User: The target is a DUF4292 domain-containing protein from a Myxococcales bacterium.

Target sequence: MRRLFAIGLVALSACLESPQSEVAYSAFATSDLASSFEANGIRVRLSRAEFAFGPAYFCAASSGSSALCKSALGEIVQVSRIDLLAPGPQALGTVKGFTGQVRSVSYDLGLHWFDTSFAVEPSSTAPEAHSMVFEGTLARVGEPEEGFRLVVDVVPQYHGQRAVPTAPAEAEIADERTKLTVALTPEAWLRQIDFDAVLRTAKRPIVLDTKSPAHDAVLVGLKVARPPEFRFSRL

Starting nanobody, numbered sequentially along the chain: QVQLVESGGGLVQPGGRLRLSCAASGFTSFFSGFQWYRQSPGTERELVAAILVAYDLTDYGDSVKGRFTISRDNAKTTVYLEMNSLKPEDTATYYCSAKRLMINYWGRGTQVTVSS

Expert: All structures and binding outcomes here are computed predictions, not laboratory measurements.

User: What does L101F/I103V do in the nanobody's CDR3?

Expert: L101 nestles against the target's A72, G74, E75, G97 and F98, with backbone hydrogen bonds to A72 and E75, while I103 rests on target S71. The swaps are predicted to destabilize the complex severely, leaving no reliable binding arrangement. A rigid ring may fit poorly where leucine sits, though the shorter valine could also contribute.

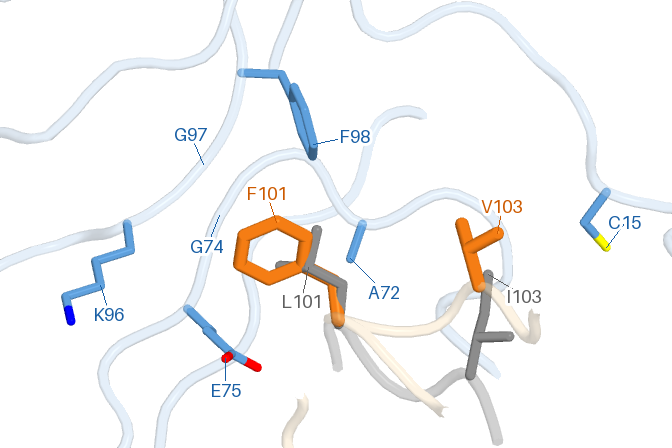
L101F/I103V near target A72, G74, E75 and F98, with old side chains in gray, new ones in orange and target residues in blue. The close-ups each come from a single predicted structure, whose polar contacts are dashed; the discussion ignores those that don't recur across predictions.

User: How about pairing L101F with a CDR1 swap, as F30V/L101F?

Expert: F30 lies against target K96, and L101 occupies its site by A72 and F98. Predicted affinity is far lower, and the model cannot settle on a placement. L101F is common to both rounds, which makes it a suspect without isolating it.

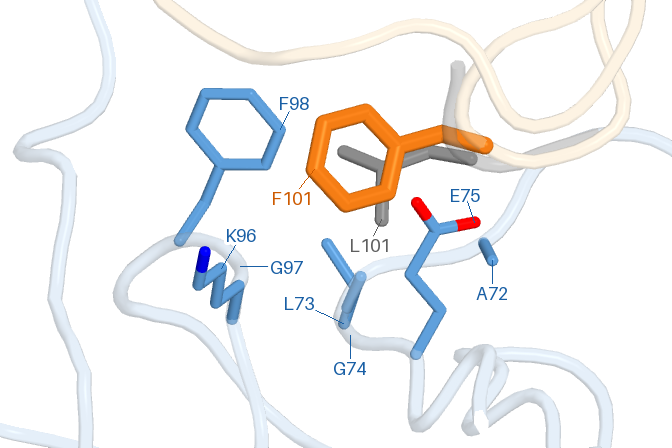
L101F beside target A72, E75, K96 and F98.

User: And two aromatics in CDR3, L101Y/M102W?

Expert: Next to the leucine's site, M102 reaches the target's Y57, C69, S71 and A72. This variant underperforms badly in silico, with no dependable docking. Leucine and methionine can adjust their shape to a surface, whereas two large rings may crowd it and displace the hydrogen-bonded backbone.

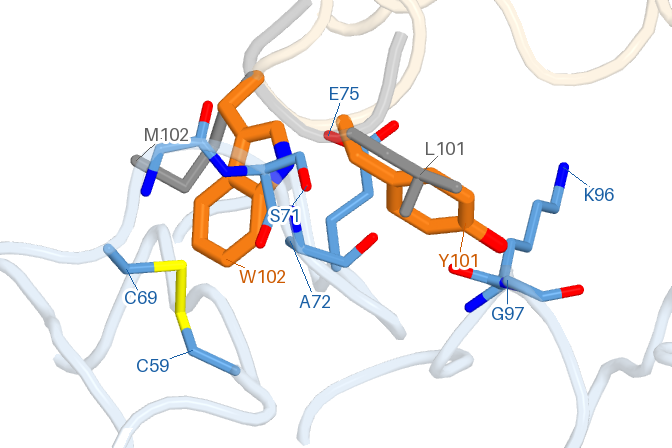
L101Y/M102W overlaid on the earlier design's pose, near target C69, S71, A72 and E75.

User: What happens with K99H/R100F?

Expert: These CDR3 residues form salt bridges, K99 with target D115 and R100 with target E22. Replacing them is predicted to weaken binding greatly, and the interface becomes uncertain. Phenylalanine is uncharged and histidine mostly so, so the likely cost is the attraction to those two acids.

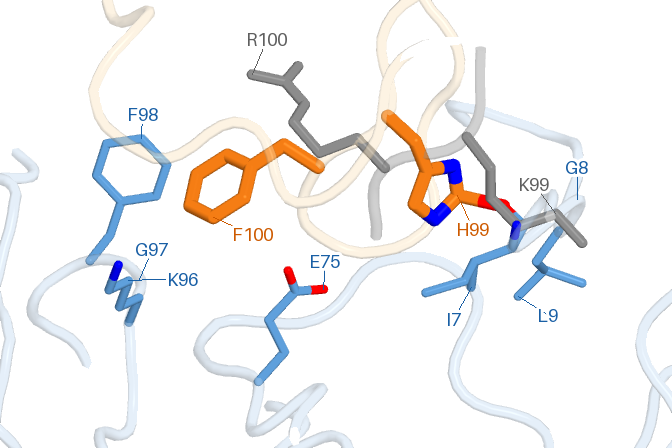
K99H/R100F with target E75, K96, G97 and F98.

User: What about F30I/M102F?

Expert: F30 contacts target K96, and M102 lies in the patch around target Y57 and C69. Predicted affinity falls sharply, with no trustworthy complex to inspect. Both swaps stay hydrophobic, so shape may matter more than greasiness here, although either could be responsible.

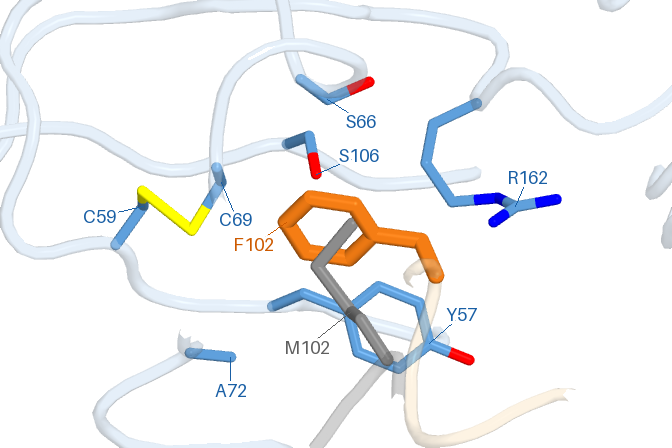
M102F near target Y57, C59, C69 and A72.

User: How does Y55W/M102G fare?

Expert: Y55, in CDR2, leans on the target's V79 and F114, while M102 covers the patch by target Y57. The pair is predicted to destabilize the complex heavily, and no clear binding mode emerges. Glycine removes methionine's side-chain contacts and loosens the loop, a plausible cause, but the bulkier tryptophan cannot be excluded.

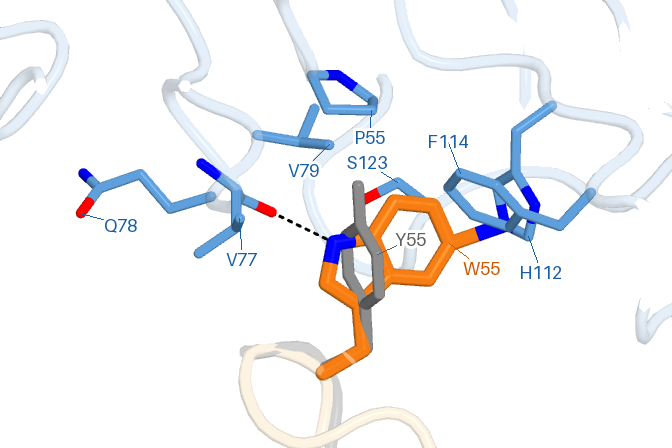
Y55W near target V77, V79, F114 and S123.

User: What comes of S29T/A54R?

Expert: S29 in CDR1 only grazes target E22, and A54 in CDR2 sits against target V77. The variant underperforms by a wide margin in silico and lacks a convincing placement. Serine to threonine is a modest change, so I would suspect the long, charged arginine beside a hydrophobic valine.

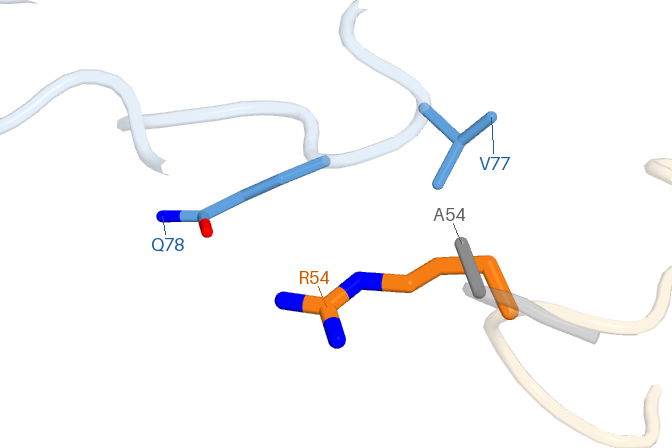
A54R beside target V77 and Q78.

User: And T28S/Y55D?

Expert: T28 in CDR1 has no consistent contact with the target, while Y55 touches target V79 and F114. These swaps are predicted to strengthen binding, and both carry forward in the best design so far. S28 still makes no regular contact, and D55 just brushes the target's S123 and S124. A small polar residue may suit this edge better than a ring, but the contacts do not really explain the gain, and neither swap is tested alone.

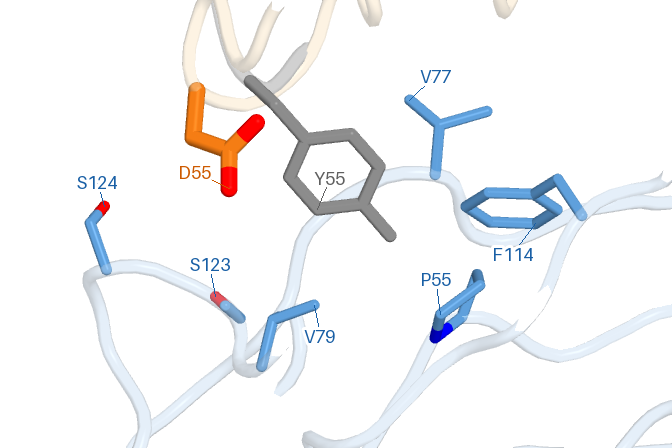
Y55D with target V79, F114, S123 and S124.

User: On that new background, what does L57S/L101F/I103E do?

Expert: The binder's L57, in CDR2, skims the target's H112, E121 and P122. L101 holds its site by target A72, and I103 touches target S71. Predicted affinity is much lower, with no reliable arrangement of the two proteins. Phenylalanine at 101 is again a suspect, while the other swaps trade hydrophobic side chains for polar ones and may add to the loss.

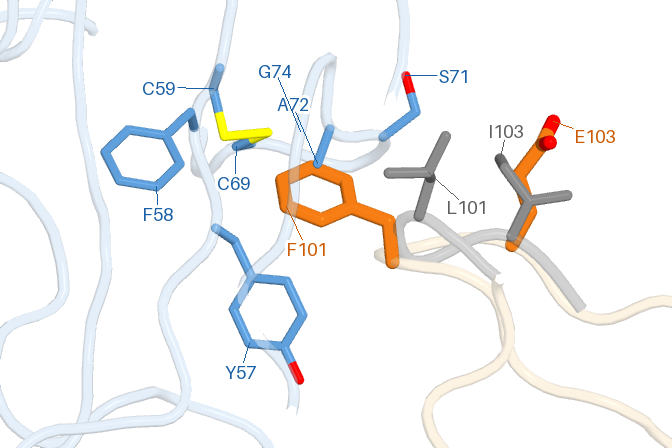
L101F/I103E superimposed on the earlier design's pose, near target Y57, C69, S71 and A72.

User: What about S29Y/F30Q/K99R?

Expert: S29 has a faint contact with target E22, and F30 rests on target K96. In the best design so far, K99 no longer holds a steady contact. The trio is predicted to stabilize the complex, so all three swaps are kept. Y29 now lies against E22, Q30 only grazes K96, and R99 forms a salt bridge with target D115. Arginine's broad charged tip may hold that acid more steadily than lysine does, though the credit cannot be divided. The result also suggests that the ring at 30 is dispensable, at least in this combination.

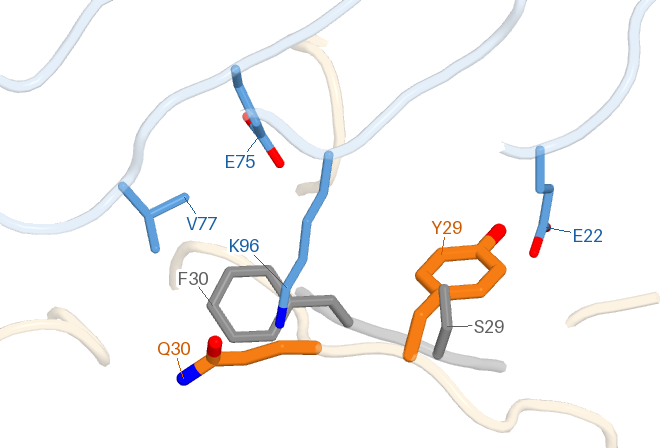
S29Y/F30Q near target E22, E75, V77 and K96.

User: How does L57S/M102W compare with that design?

Expert: The binder's L57 now rests on target E121, and M102 touches the target's Y57, C69, K70, S71 and A72. The swaps are predicted to weaken binding drastically, leaving the docking unresolved. Tryptophan may be too bulky for the methionine's site, and serine may be too short to reach E121.

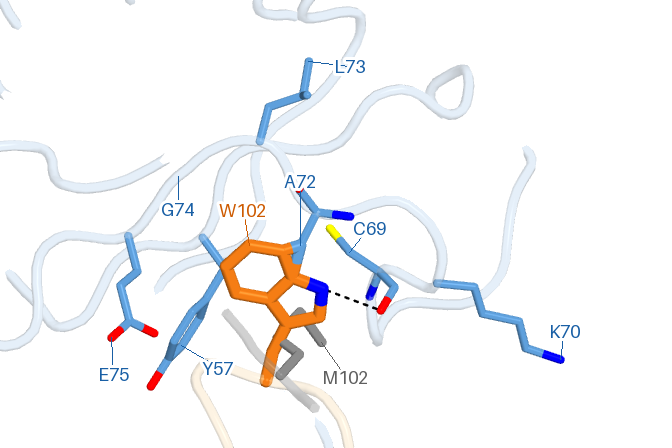
M102W near target Y57, C69, K70 and A72.

User: What happens with D55S/D59R in CDR2?

Expert: D55 contacts target S124 and hydrogen-bonds to its backbone. D59 bonds to the backbone of target F118 and touches both F118 and E121, placing two negative charges close together. The variant underperforms in silico, so the aspartates stay. R59 does form a salt bridge with E121, S55 rests on target S123, and the binder's A54 picks up target P55. However, both hydrogen bonds disappear, and the binder's framework residue L47 loses F118. Those losses may outweigh the better charge pairing.

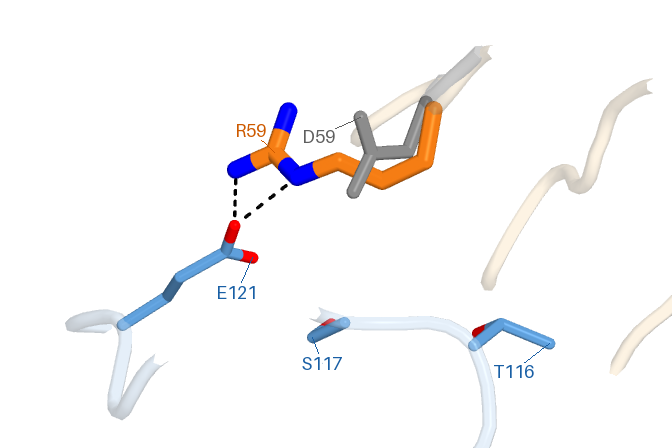
D59R near target T116, S117 and E121, with the old binder overlaid on the new pose.

User: And D55F/L101V?

Expert: D55 holds the backbone of target S124, and L101 sits among target A72, G74, E75, G97 and F98. Predicted affinity drops steeply, and no credible complex forms in the model. Phenylalanine cannot make the aspartate's side-chain hydrogen bond, and valine, shorter and branched near the backbone, may fill the leucine's site poorly.

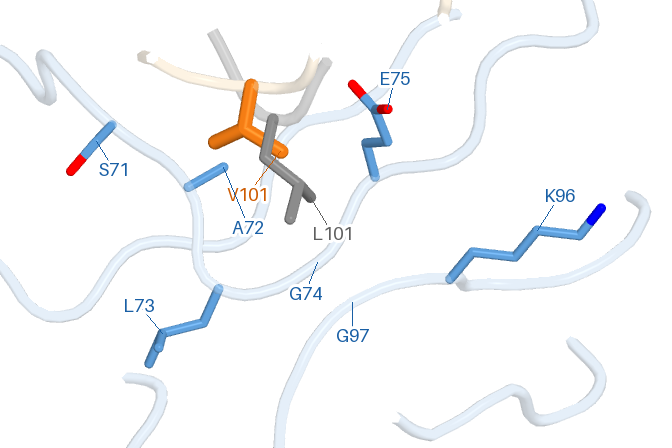
L101V placed on the earlier design's pose, near target A72, G74, E75 and G97.

User: What does L57F/L101Q give?

Expert: The binder's L57 contacts target E121, and L101 is in its site beside target F98. This pair is predicted to destabilize the complex greatly, with no dependable placement. Glutamine is near leucine in size but polar, so the site may need both leucine's shape and its hydrophobicity. The ring at 57 remains another possible cause.

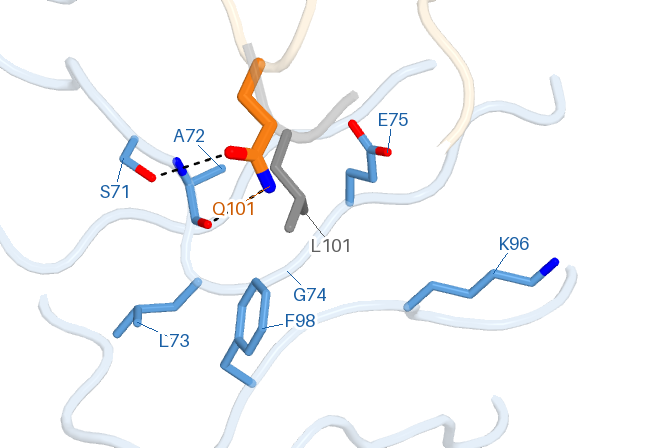
L101Q near target A72, G74, E75 and F98.

User: How about A50M/L57H?

Expert: Both are in CDR2, where A50 touches target T116 and L57 touches target E121. The variant outperforms the best design so far in silico and takes its place. M50 reaches target F118, and H57 hydrogen-bonds to E121. Elsewhere, the binder's L47 gains target S117 and its R100 gains target F98, while D55 and D59 lose their bonds to the target's backbone, so those bonds appear replaceable. Methionine suits an aromatic neighbor and histidine offers an acid a hydrogen-bond donor, so either or both could explain the gain.

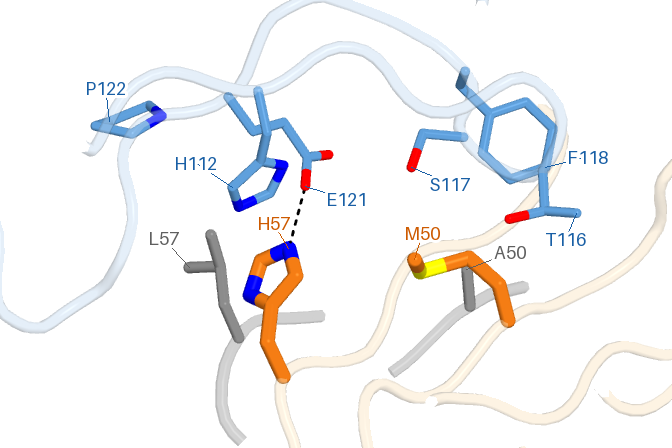
A50M/L57H with target T116, S117, F118 and E121.

User: And S32M/H57T on top of that?

Expert: S32 in CDR1 sits against target V77, and H57 has its hydrogen bond to target E121. Predicted affinity is far lower, and the binding arrangement becomes uncertain, so neither swap is kept. Methionine may need more room than exists beside V77, and threonine is probably too short to preserve histidine's bond.

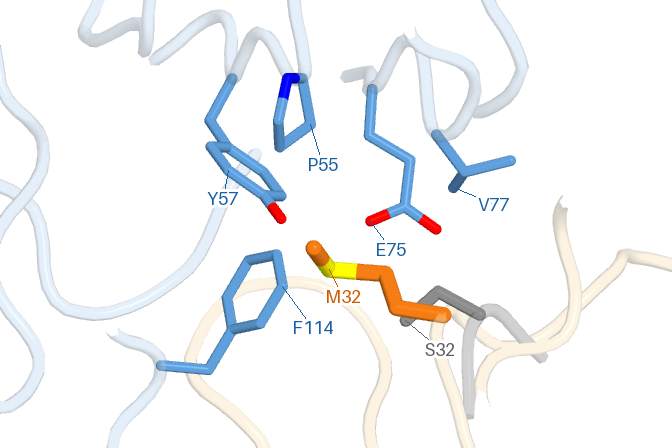
S32M laid over the earlier design's pose, near target Y57, E75, V77 and F114.

User: Which design is best overall?

Expert: It is the one carrying T28S/S29Y/F30Q/A50M/Y55D/L57H/K99R. Its predicted binding is much stronger than the starting nanobody's, and its interface is modelled with confidence.

Final sequence: QVQLVESGGGLVQPGGRLRLSCAASGFSYQFSGFQWYRQSPGTERELVAMILVADDHTDYGDSVKGRFTISRDNAKTTVYLEMNSLKPEDTATYYCSARRLMINYWGRGTQVTVSS

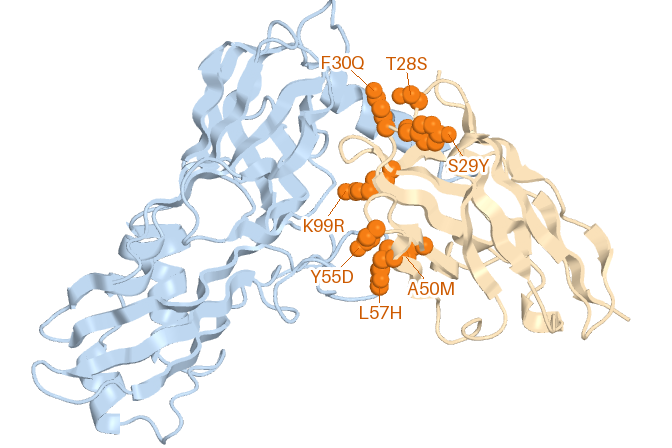
The whole final complex, with the target in pale blue, the binder in pale orange and side chains that differ from the start as orange spheres.

User: So what does this target want from a binder?

Expert: The predictions favor a CDR3 with flexible hydrophobic side chains next to positive charges. L101 fits by target G74, G97 and F98 while its backbone bonds to A72 and E75. M102 covers target Y57 and C69 through A72, and I103 rests on S71. The binder's R99 and R100 pair with target D115 and E22, and its N104 adds a hydrogen bond to D115.

Along the target's F114 to F118, the favored design places hydrophobic L47, M50 and L52, supported by Q35 on target T116 and D59 on F118. Just beyond, it uses polar partners, with H57 bonding to target E121 and D55 to target S124. Binder positions 32 and 54 stay small.

The predictions argue against rings at binder positions 101 and 102, valine or glutamine at 101, glycine at 102, removing the charges at 99 and 100, and bulk beside target V77. A new salt bridge to E121 is also no guarantee of higher predicted affinity. Because every swap comes with at least one other, these preferences are inferences from combinations.